# Reading the interface of an antibody Fv against a Burkholderia DUF5753 protein

The target is a DUF5753 domain-containing protein from Burkholderia, possibly a single domain of it.

Target sequence: MNSSRQEGARVMRNQLIERSANLISGNNSDALGVALREFFPGLKHAFVINWIPDQSEDIYWVLVDPTSIAQIEIARGEDAKFYLPKLQMVELASYQNKRHSRDVREKLAMALELIKSLP

Starting antibody Fv: VH: EVQLVESGAEVKKPGSSVKVSCKASGDTSKFYTISWVRQAPGQGLEWMGGILVRFGAANYAQKFQGRVTITADESTSTAYMELSSLRSEDTAVYYCARDDLNTDIPISYYAAMDVWGQGTTVTVSS VL: QSALTQPASVSGSLGQSVTISCTGSSSDFGRRLYVSWYQQHPGKAPNLMIYDTDRPSGVSNRFSGSKSGNTASLTISGLQAEDEADYYCSSVTRKVRLVFGGGTKLTVL

The predicted pose of the binder on its target:
Amino acid sequence: MNSSRQEGARVMRNQLIERSANLISGNNSDALGVALREFFPGLKHAFVINWIPDQSEDIYWVLVDPTSIAQIEIARGEDAKFYLPKLQMVELASYQNKRHSRDVREKLAMALELIKSLP
Amino acid sequence: EVQLVESGAEVKKPGSSVKVSCKASGDTSKFYTISWVRQAPGQGLEWMGGILVRFGAANYAQKFQGRVTITADESTSTAYMELSSLRSEDTAVYYCARDDLNTDIPISYYAAMDVWGQGTTVTVSS
Amino acid sequence: QSALTQPASVSGSLGQSVTISCTGSSSDFGRRLYVSWYQQHPGKAPNLMIYDTDRPSGVSNRFSGSKSGNTASLTISGLQAEDEADYYCSSVTRKVRLVFGGGTKLTVL
């Protein structure tokens, strides 16, 4: 048995669940959480599949229901005071047809399992 | 092609309410917003608020907060705008407009209203 | 009045170019301004012409958008009679949500 792989999967599962809970009901200092709650009132799960930081903005891909990925761009620094986040909705099937890193594919597979099994 | 069809013209008395509907038909995307924009005679465009139809998240311009209610029924692809406590200065054409969220690039929410209804004339007179 | 300032009117001769400005205050928009441009003929609904600096499919390449600091500009080259219309900029920010400029009446001479 590969106990290191099972432990790695368990850690990823717990991190996805904890981050989702914080984003859904967390404080107003988390810009992604604020955006998600504004875009999607009553959202039950928000699993962050990928995050690309750069100097001027953060780009997130978030599984928000069993068939939909929200791509959200959030400005950093002083620009965040003036600009609303940008949003693109991506169908899951379209997202899965693109090339992804192993980390992203594993997170997506786990998030899909979670969103189907959790209330 | 997507079309937005609004409900017919209305004549209202001061103090009453009006509810205008906006039905999206044709090849609608899964994720879009509907904005409500009014234009009084000889005046400019004025955004009142909008809604993400699938999730029911409504946003309002501060001027209209408390008087306007925007709702949607995803099953019929229809959005509604209700304006209460009508006054003569509410006489205007009321447009609905769509912003498609299934674009190739992320966009600012409400920023690209690419399909418009024909407009609904609301006349408020004593 | 509006948080976005446009000239009330502009004019140009057939075949020439005109530019319509749209200016936002730094207190409402910071150091940058992202706008959309709409064309409206009398009695008709507006049409989206430019999103930021991009031209939607089906819009003539005579229409272009540009921006510098808190000012965005719509340029119409090769003016034609049918370009005579009202033009509105709009912007979306945290503070103002969505706002339209006051509109600019373009007259083709």

Every structure and binding outcome here comes from computational prediction, not measurement. Numbering runs sequentially along each chain. Binder residues are labelled heavy or light, and unlabelled residues belong to the target.

In the starting design, CDR-H3 lies along a target strand, with heavy L101 and I107 forming backbone hydrogen bonds to the target's M89 and L87. Heavy L52, F55, A57 and Y109 cover the target's hydrophobic F39, F40 and P41. Salt bridges join heavy K30 to E91 and heavy R54 to D65. The light chain mainly meets the stretch from D79 to L84.

Each variant is built on and compared with the reference, the best design so far.

## 1. Light R32->Y

Light R32->Y is predicted to make little difference to binding. In CDR-L1, the arginine forms a salt bridge with D79 and both packs against and hydrogen bonds to Y83. Tyrosine keeps only the packing. Elsewhere, heavy T103 loses its hydrogen bond to Q88 and heavy P106 leaves E73. These contacts appear dispensable here, but without a gain the starting design remains the reference.

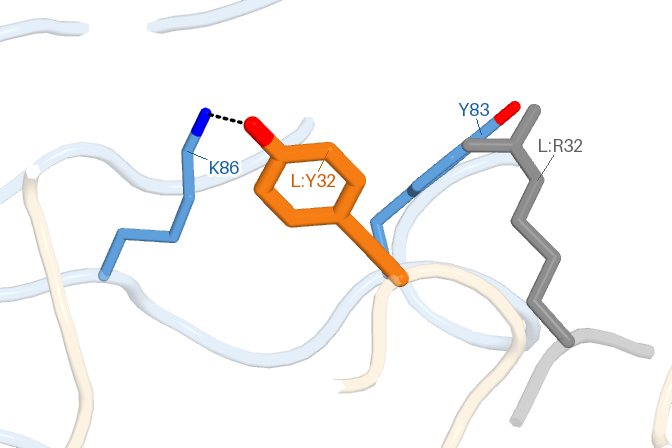
Light R32->Y beside target Y83 and K86, with the old binder laid onto the new pose, the old side chain gray, the new one orange and target residues blue. Only one of the repeated predictions is pictured each time, with dashes for its possible hydrogen bonds; the description keeps to bonds found in a majority of the models.

## 2. Heavy R54->E, heavy S108->D and light F29->M

Together, heavy R54->E, heavy S108->D and light F29->M yield a binder expected to grip far less firmly than the reference. Originally, heavy R54 pairs with D65, heavy S108 grazes L84 to K86, and light F29 brushes F82 and Y83.

The variant cannot be placed reliably, so its contacts are unknown. Glutamate may repel D65, and aspartate may be costly to bury beside L84, but neither effect is isolated. All three mutations are dropped.

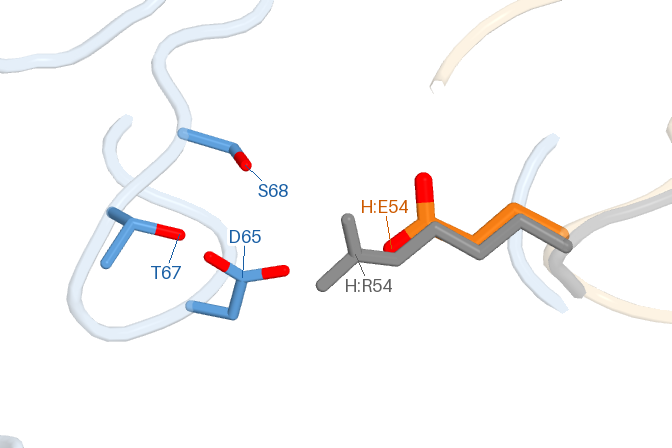
Heavy R54->E near target D65, T67 and S68, with the variant laid onto the earlier pose.

## 3. Heavy D104->S and I107->L

Applied to CDR-H3, heavy D104->S and I107->L are predicted to be neutral. Serine, like aspartate, only skims Q88. Leucine keeps the isoleucine's hydrogen bond to L87, as one might expect for a bond between backbones. Although heavy K30 gains a hydrogen bond to the T67 backbone, the reference stays the same.

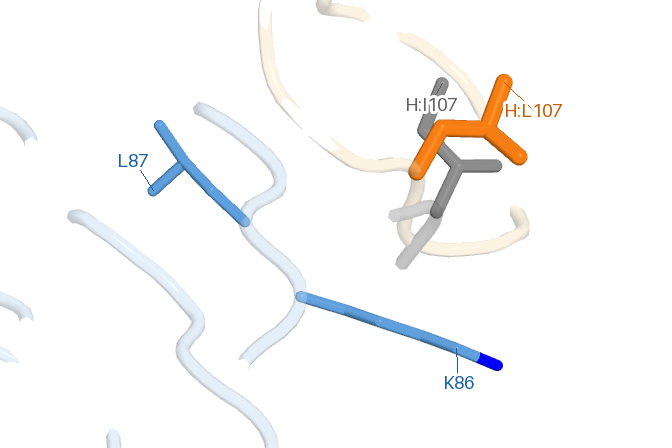
Heavy I107->L alongside target K86 and L87.

## 4. Light G30->R

With light G30->R, computed target engagement is comparable to the reference. This CDR-L1 glycine hardly reaches F82, whereas arginine rests against it. Light R31 also gains a salt bridge with D79, while heavy P106 loses contact with E73. New contacts need not add up to a better design, and the mutation is not kept.

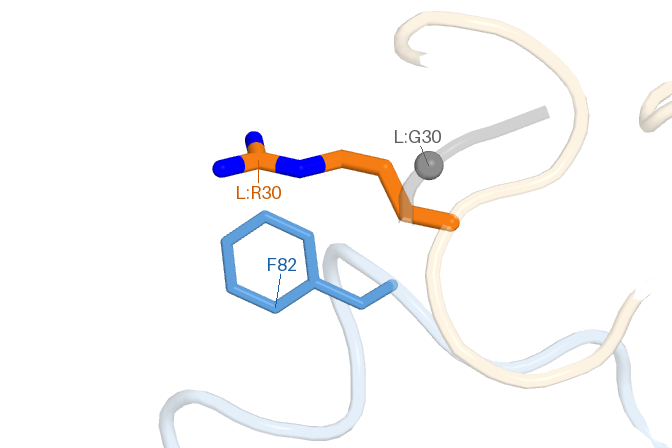
Light G30->R beside target F82, with the old binder laid onto the new pose.

## 5. Light S27->K and Y34->F

When light S27->K and Y34->F are introduced, the modelled complex is about as tight as before. The serine's faint contact with F82 and the tyrosine's packing against Y83 both disappear, and neither replacement holds a steady contact. The two CDR-L1 side chains seem to contribute little in this setting. The reference is unchanged.

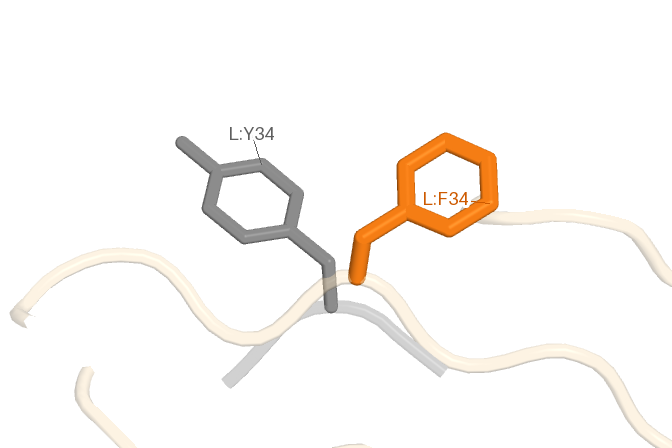
Light Y34->F, with the old binder laid onto the new pose and no target residue close enough to draw.

## 6. Heavy S108->L and Y109->M

The variant with heavy S108->L and Y109->M is predicted to bind far more strongly. Where the small, polar serine only grazes L84, P85 and K86, leucine packs against L84 and K86. Methionine takes over the tyrosine's contact with F39, and nearby heavy P106 adds packing against L87.

Leucine plausibly fills a space between CDR-H3, L84 and the hydrocarbon portion of K86. The flexible methionine may also fit F39 better, so the credit belongs to the pair. Both carry forward in the new reference.

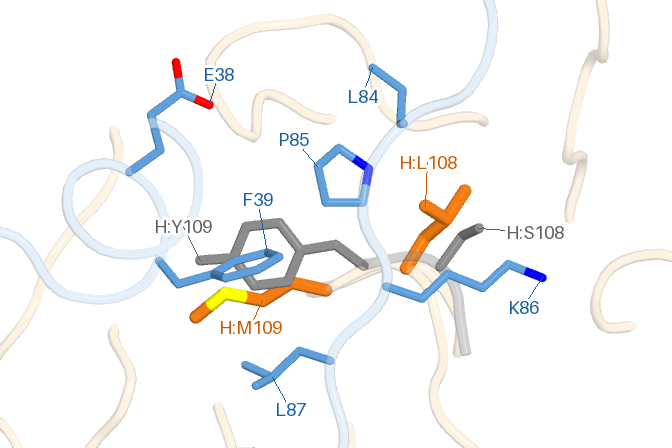
Heavy S108->L and Y109->M among target E38, F39 and L84 to L87.

## 7. Heavy A57->L

Heavy A57->L is predicted to make the Fv bind worse. In CDR-H2, alanine sits against P41, and leucine reaches both F40 and P41. The contacts alone do not explain the loss, though the larger side chain may crowd an already snug patch. Alanine stays.

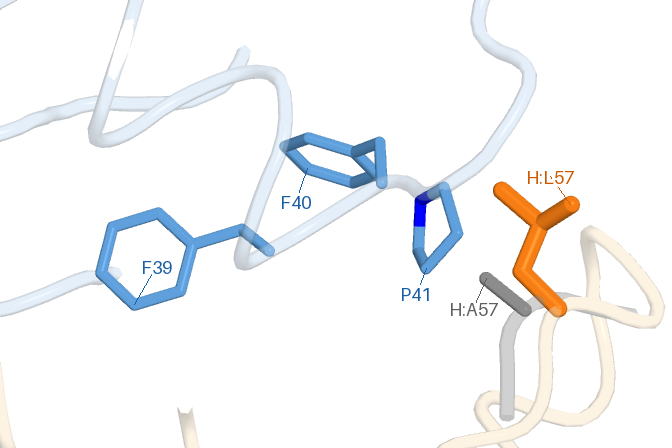
Heavy A57->L next to target F39, F40 and P41.

## 8. Light G30->F

Light G30->F yields a binder expected to hold the target about as firmly as the reference. Despite its aromatic ring, phenylalanine makes only the same marginal contact with F82 as glycine. Light V92 gains packing against L84 without a clear benefit, and the mutation is set aside.

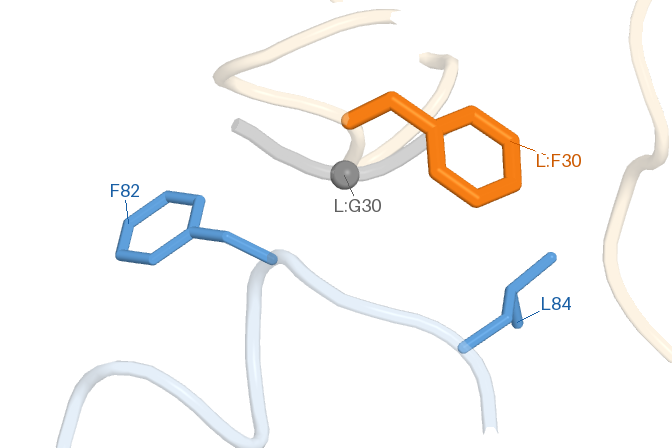
Light G30->F near target F82 and L84.

## 9. Heavy F55->Y and light R31->W

Applied together, heavy F55->Y and light R31->W are predicted to be detrimental. In the reference, heavy F55 of CDR-H2 nestles among F40, V64, D65 and M89. Tyrosine adds hydrogen bonds to D65 and the V64 backbone but loses M89.

In CDR-L1, tryptophan preserves the arginine's packing and backbone bond with F82 and adds a backbone bond with K81. Light R32 gains contacts with F82, and light R94 bonds to the A80 backbone. Perhaps burying the tyrosine hydroxyl costs more than its bonds repay, although the tryptophan could also be responsible. Neither is kept.

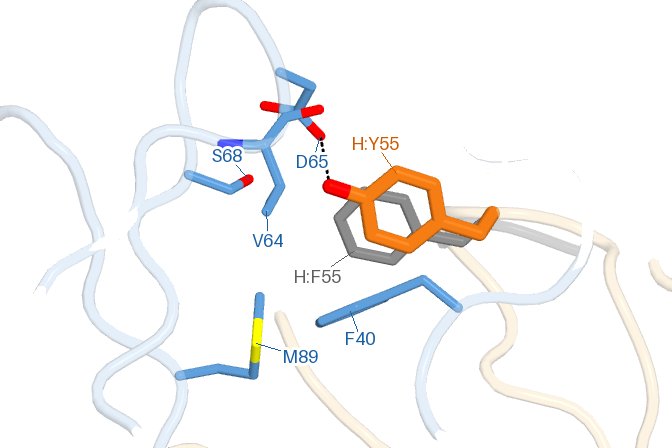
Heavy F55->Y among target F40, V64, D65, S68 and M89.

## 10. Heavy R54->S

Heavy R54->S leaves modelled engagement close to that of the reference. The arginine forms a salt bridge with D65 and hydrogen bonds to T67 and S68, while serine scarcely reaches D65.

Its CDR-H2 neighbours adjust: heavy L52 meets M89, heavy N59 meets P41, and heavy F55 trades M89 for L43. This repacking may offset the lost bonds. It also suggests that losing the salt bridge alone does not explain variant 2. The reference keeps arginine.

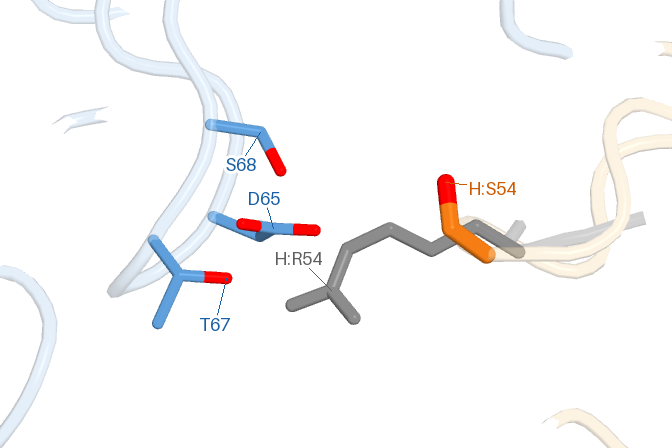
Heavy R54->S facing target D65, T67 and S68.

## 11. Heavy P106->V and light T93->G

When heavy P106->V and light T93->G are introduced, the predicted complex is weaker. Valine retains the proline's packing against K86, L87 and Q88 but loses E73. In CDR-L3, threonine and glycine both just brush L84, while light G30 gains a backbone bond with F82.

Removing proline and adding glycine can each loosen a loop, so flexibility may matter alongside the lost contact. Both mutations are discarded.

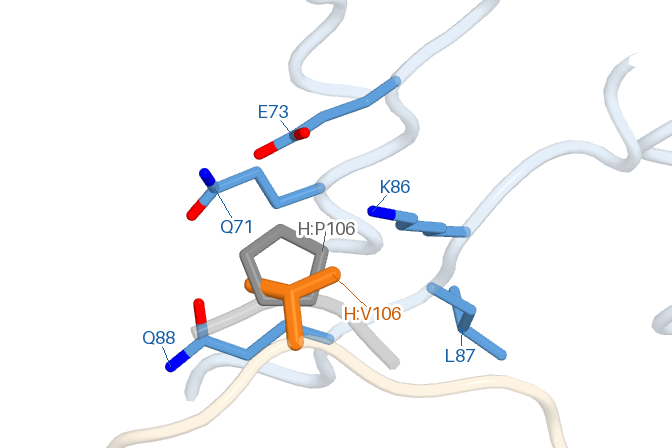
Heavy P106->V beside target Q71, E73, K86, L87 and Q88.

## 12. Light G30->A

The light G30->A variant appears, in the prediction, to bind more strongly. Glycine only skirts F82, whereas alanine packs against L84. Light R31 gains packing and a backbone bond with K81, and light R32 gains a backbone bond with F82.

A methyl group may fit against L84 and settle CDR-L1 in a way that bulkier side chains do not. Neither arginine nor phenylalanine brings a predicted gain here, though arginine is tested on an earlier reference. Alanine carries forward in the new reference.

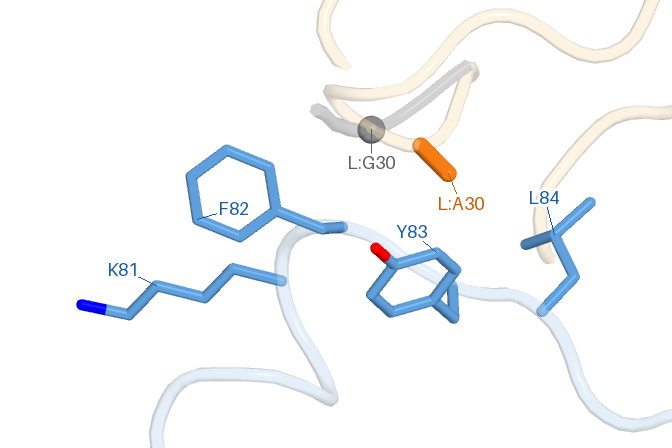
Light G30->A beside target K81, F82, Y83 and L84.

## 13. Heavy F31->Y, heavy I107->V and light Y34->E

Heavy F31->Y, heavy I107->V and light Y34->E are together predicted to make the Fv bind better. In CDR-H1, tyrosine preserves the phenylalanine's packing against S68, M89, V90 and E91 while adding hydrogen bonds to S68 and the T67 backbone. Valine maintains the backbone bond with L87. At light position 34, packing against Y83, L84 and K86 gives way to a salt bridge with K86.

The added hydroxyl and the complementary charge are both plausible contributors, but no variant separates them. All three mutations enter the reference.

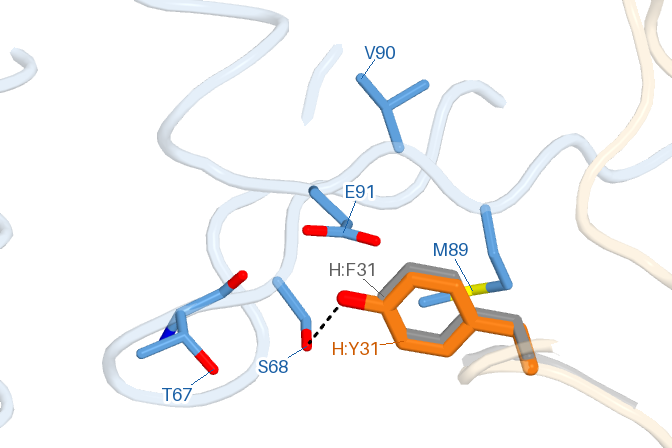
Heavy F31->Y among target T67, S68, M89, V90 and E91.

## 14. Light R94->S

Light R94->S yields a binder with a computed grip much like the reference's. This CDR-L3 arginine bonds to the backbones of A80 and K81 and leans on L84. Serine retains only a glancing contact with L84, and light A30 also loses its packing there. The contacts do not explain why these losses are tolerated, but they caution against crediting alanine's benefit to L84 packing alone. Arginine stays.

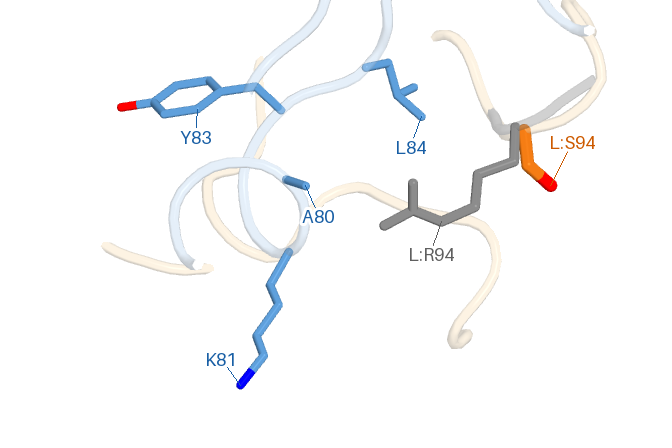
Light R94->S near target A80, K81, Y83 and L84.

## 15. Heavy F55->H and L108->E

Applied to the reference, heavy F55->H and L108->E are predicted to be severely detrimental. The phenylalanine packs against F40, V64, D65 and M89, and the leucine against L84 and K86. With their replacements, no dependable binding arrangement emerges.

Both mutations put polar groups into largely hydrophobic contacts, a likely cause of the loss. As in variant 2, an acid at heavy position 108 accompanies a large drop despite nearby K86, though neither variant isolates it. Neither mutation is kept.

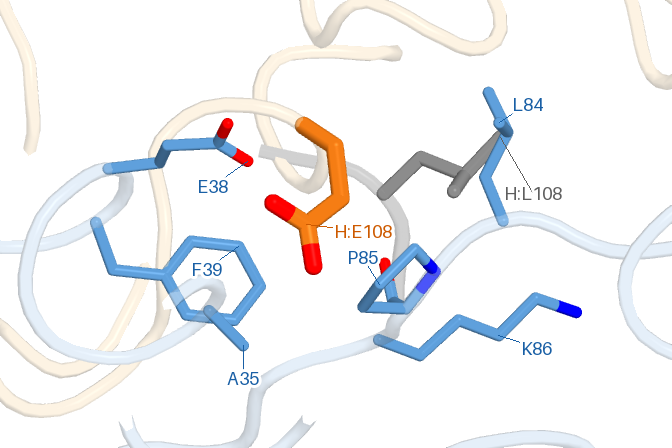
Heavy L108->E near target E38, F39, L84, P85 and K86, with the variant laid onto the earlier pose.

## What the target wants from a binder

Variant 13 is the best design overall, with a confidently modelled interface and far better predicted binding than the start. It carries heavy F31->Y, I107->V, S108->L and Y109->M, plus light G30->A and Y34->E.

Final sequence: VH: EVQLVESGAEVKKPGSSVKVSCKASGDTSKYYTISWVRQAPGQGLEWMGGILVRFGAANYAQKFQGRVTITADESTSTAYMELSSLRSEDTAVYYCARDDLNTDIPVLMYAAMDVWGQGTTVTVSS VL: QSALTQPASVSGSLGQSVTISCTGSSSDFARRLEVSWYQQHPGKAPNLMIYDTDRPSGVSNRFSGSKSGNTASLTISGLQAEDEADYYCSSVTRKVRLVFGGGTKLTVL

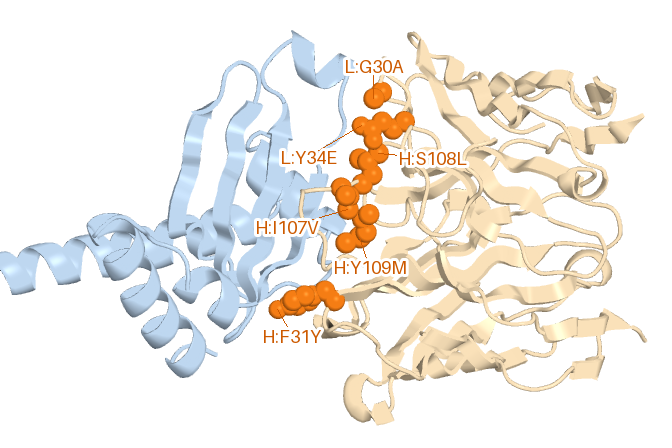
The whole final complex, with the target pale blue, the binder pale orange and side chains that differ from the start as orange spheres.

The predictions favor a CDR-H3 that pairs its backbone with L87 and M89, supported by hydrophobic side chains. The largest gain comes jointly from heavy L108 against L84 and K86 and heavy M109 against F39. Heavy position 107 keeps its backbone bond with isoleucine, leucine or valine.

Around this core, they favor heavy F55 against F40 and M89, and small alanines at heavy 57 and light 30. Heavy Y31, bonding to T67 and S68, and light E34, opposite K86, are favored as part of a combination. The arginines at heavy 54, light 32 and light 94 each tolerate a replacement despite their polar contacts.

The predictions argue against extra bulk at heavy 57. Less certainly, because the evidence comes from combined mutations, they also argue against acids at heavy 54 or 108, more polar rings at heavy 55, and loosening the loops at heavy 106 and light 93.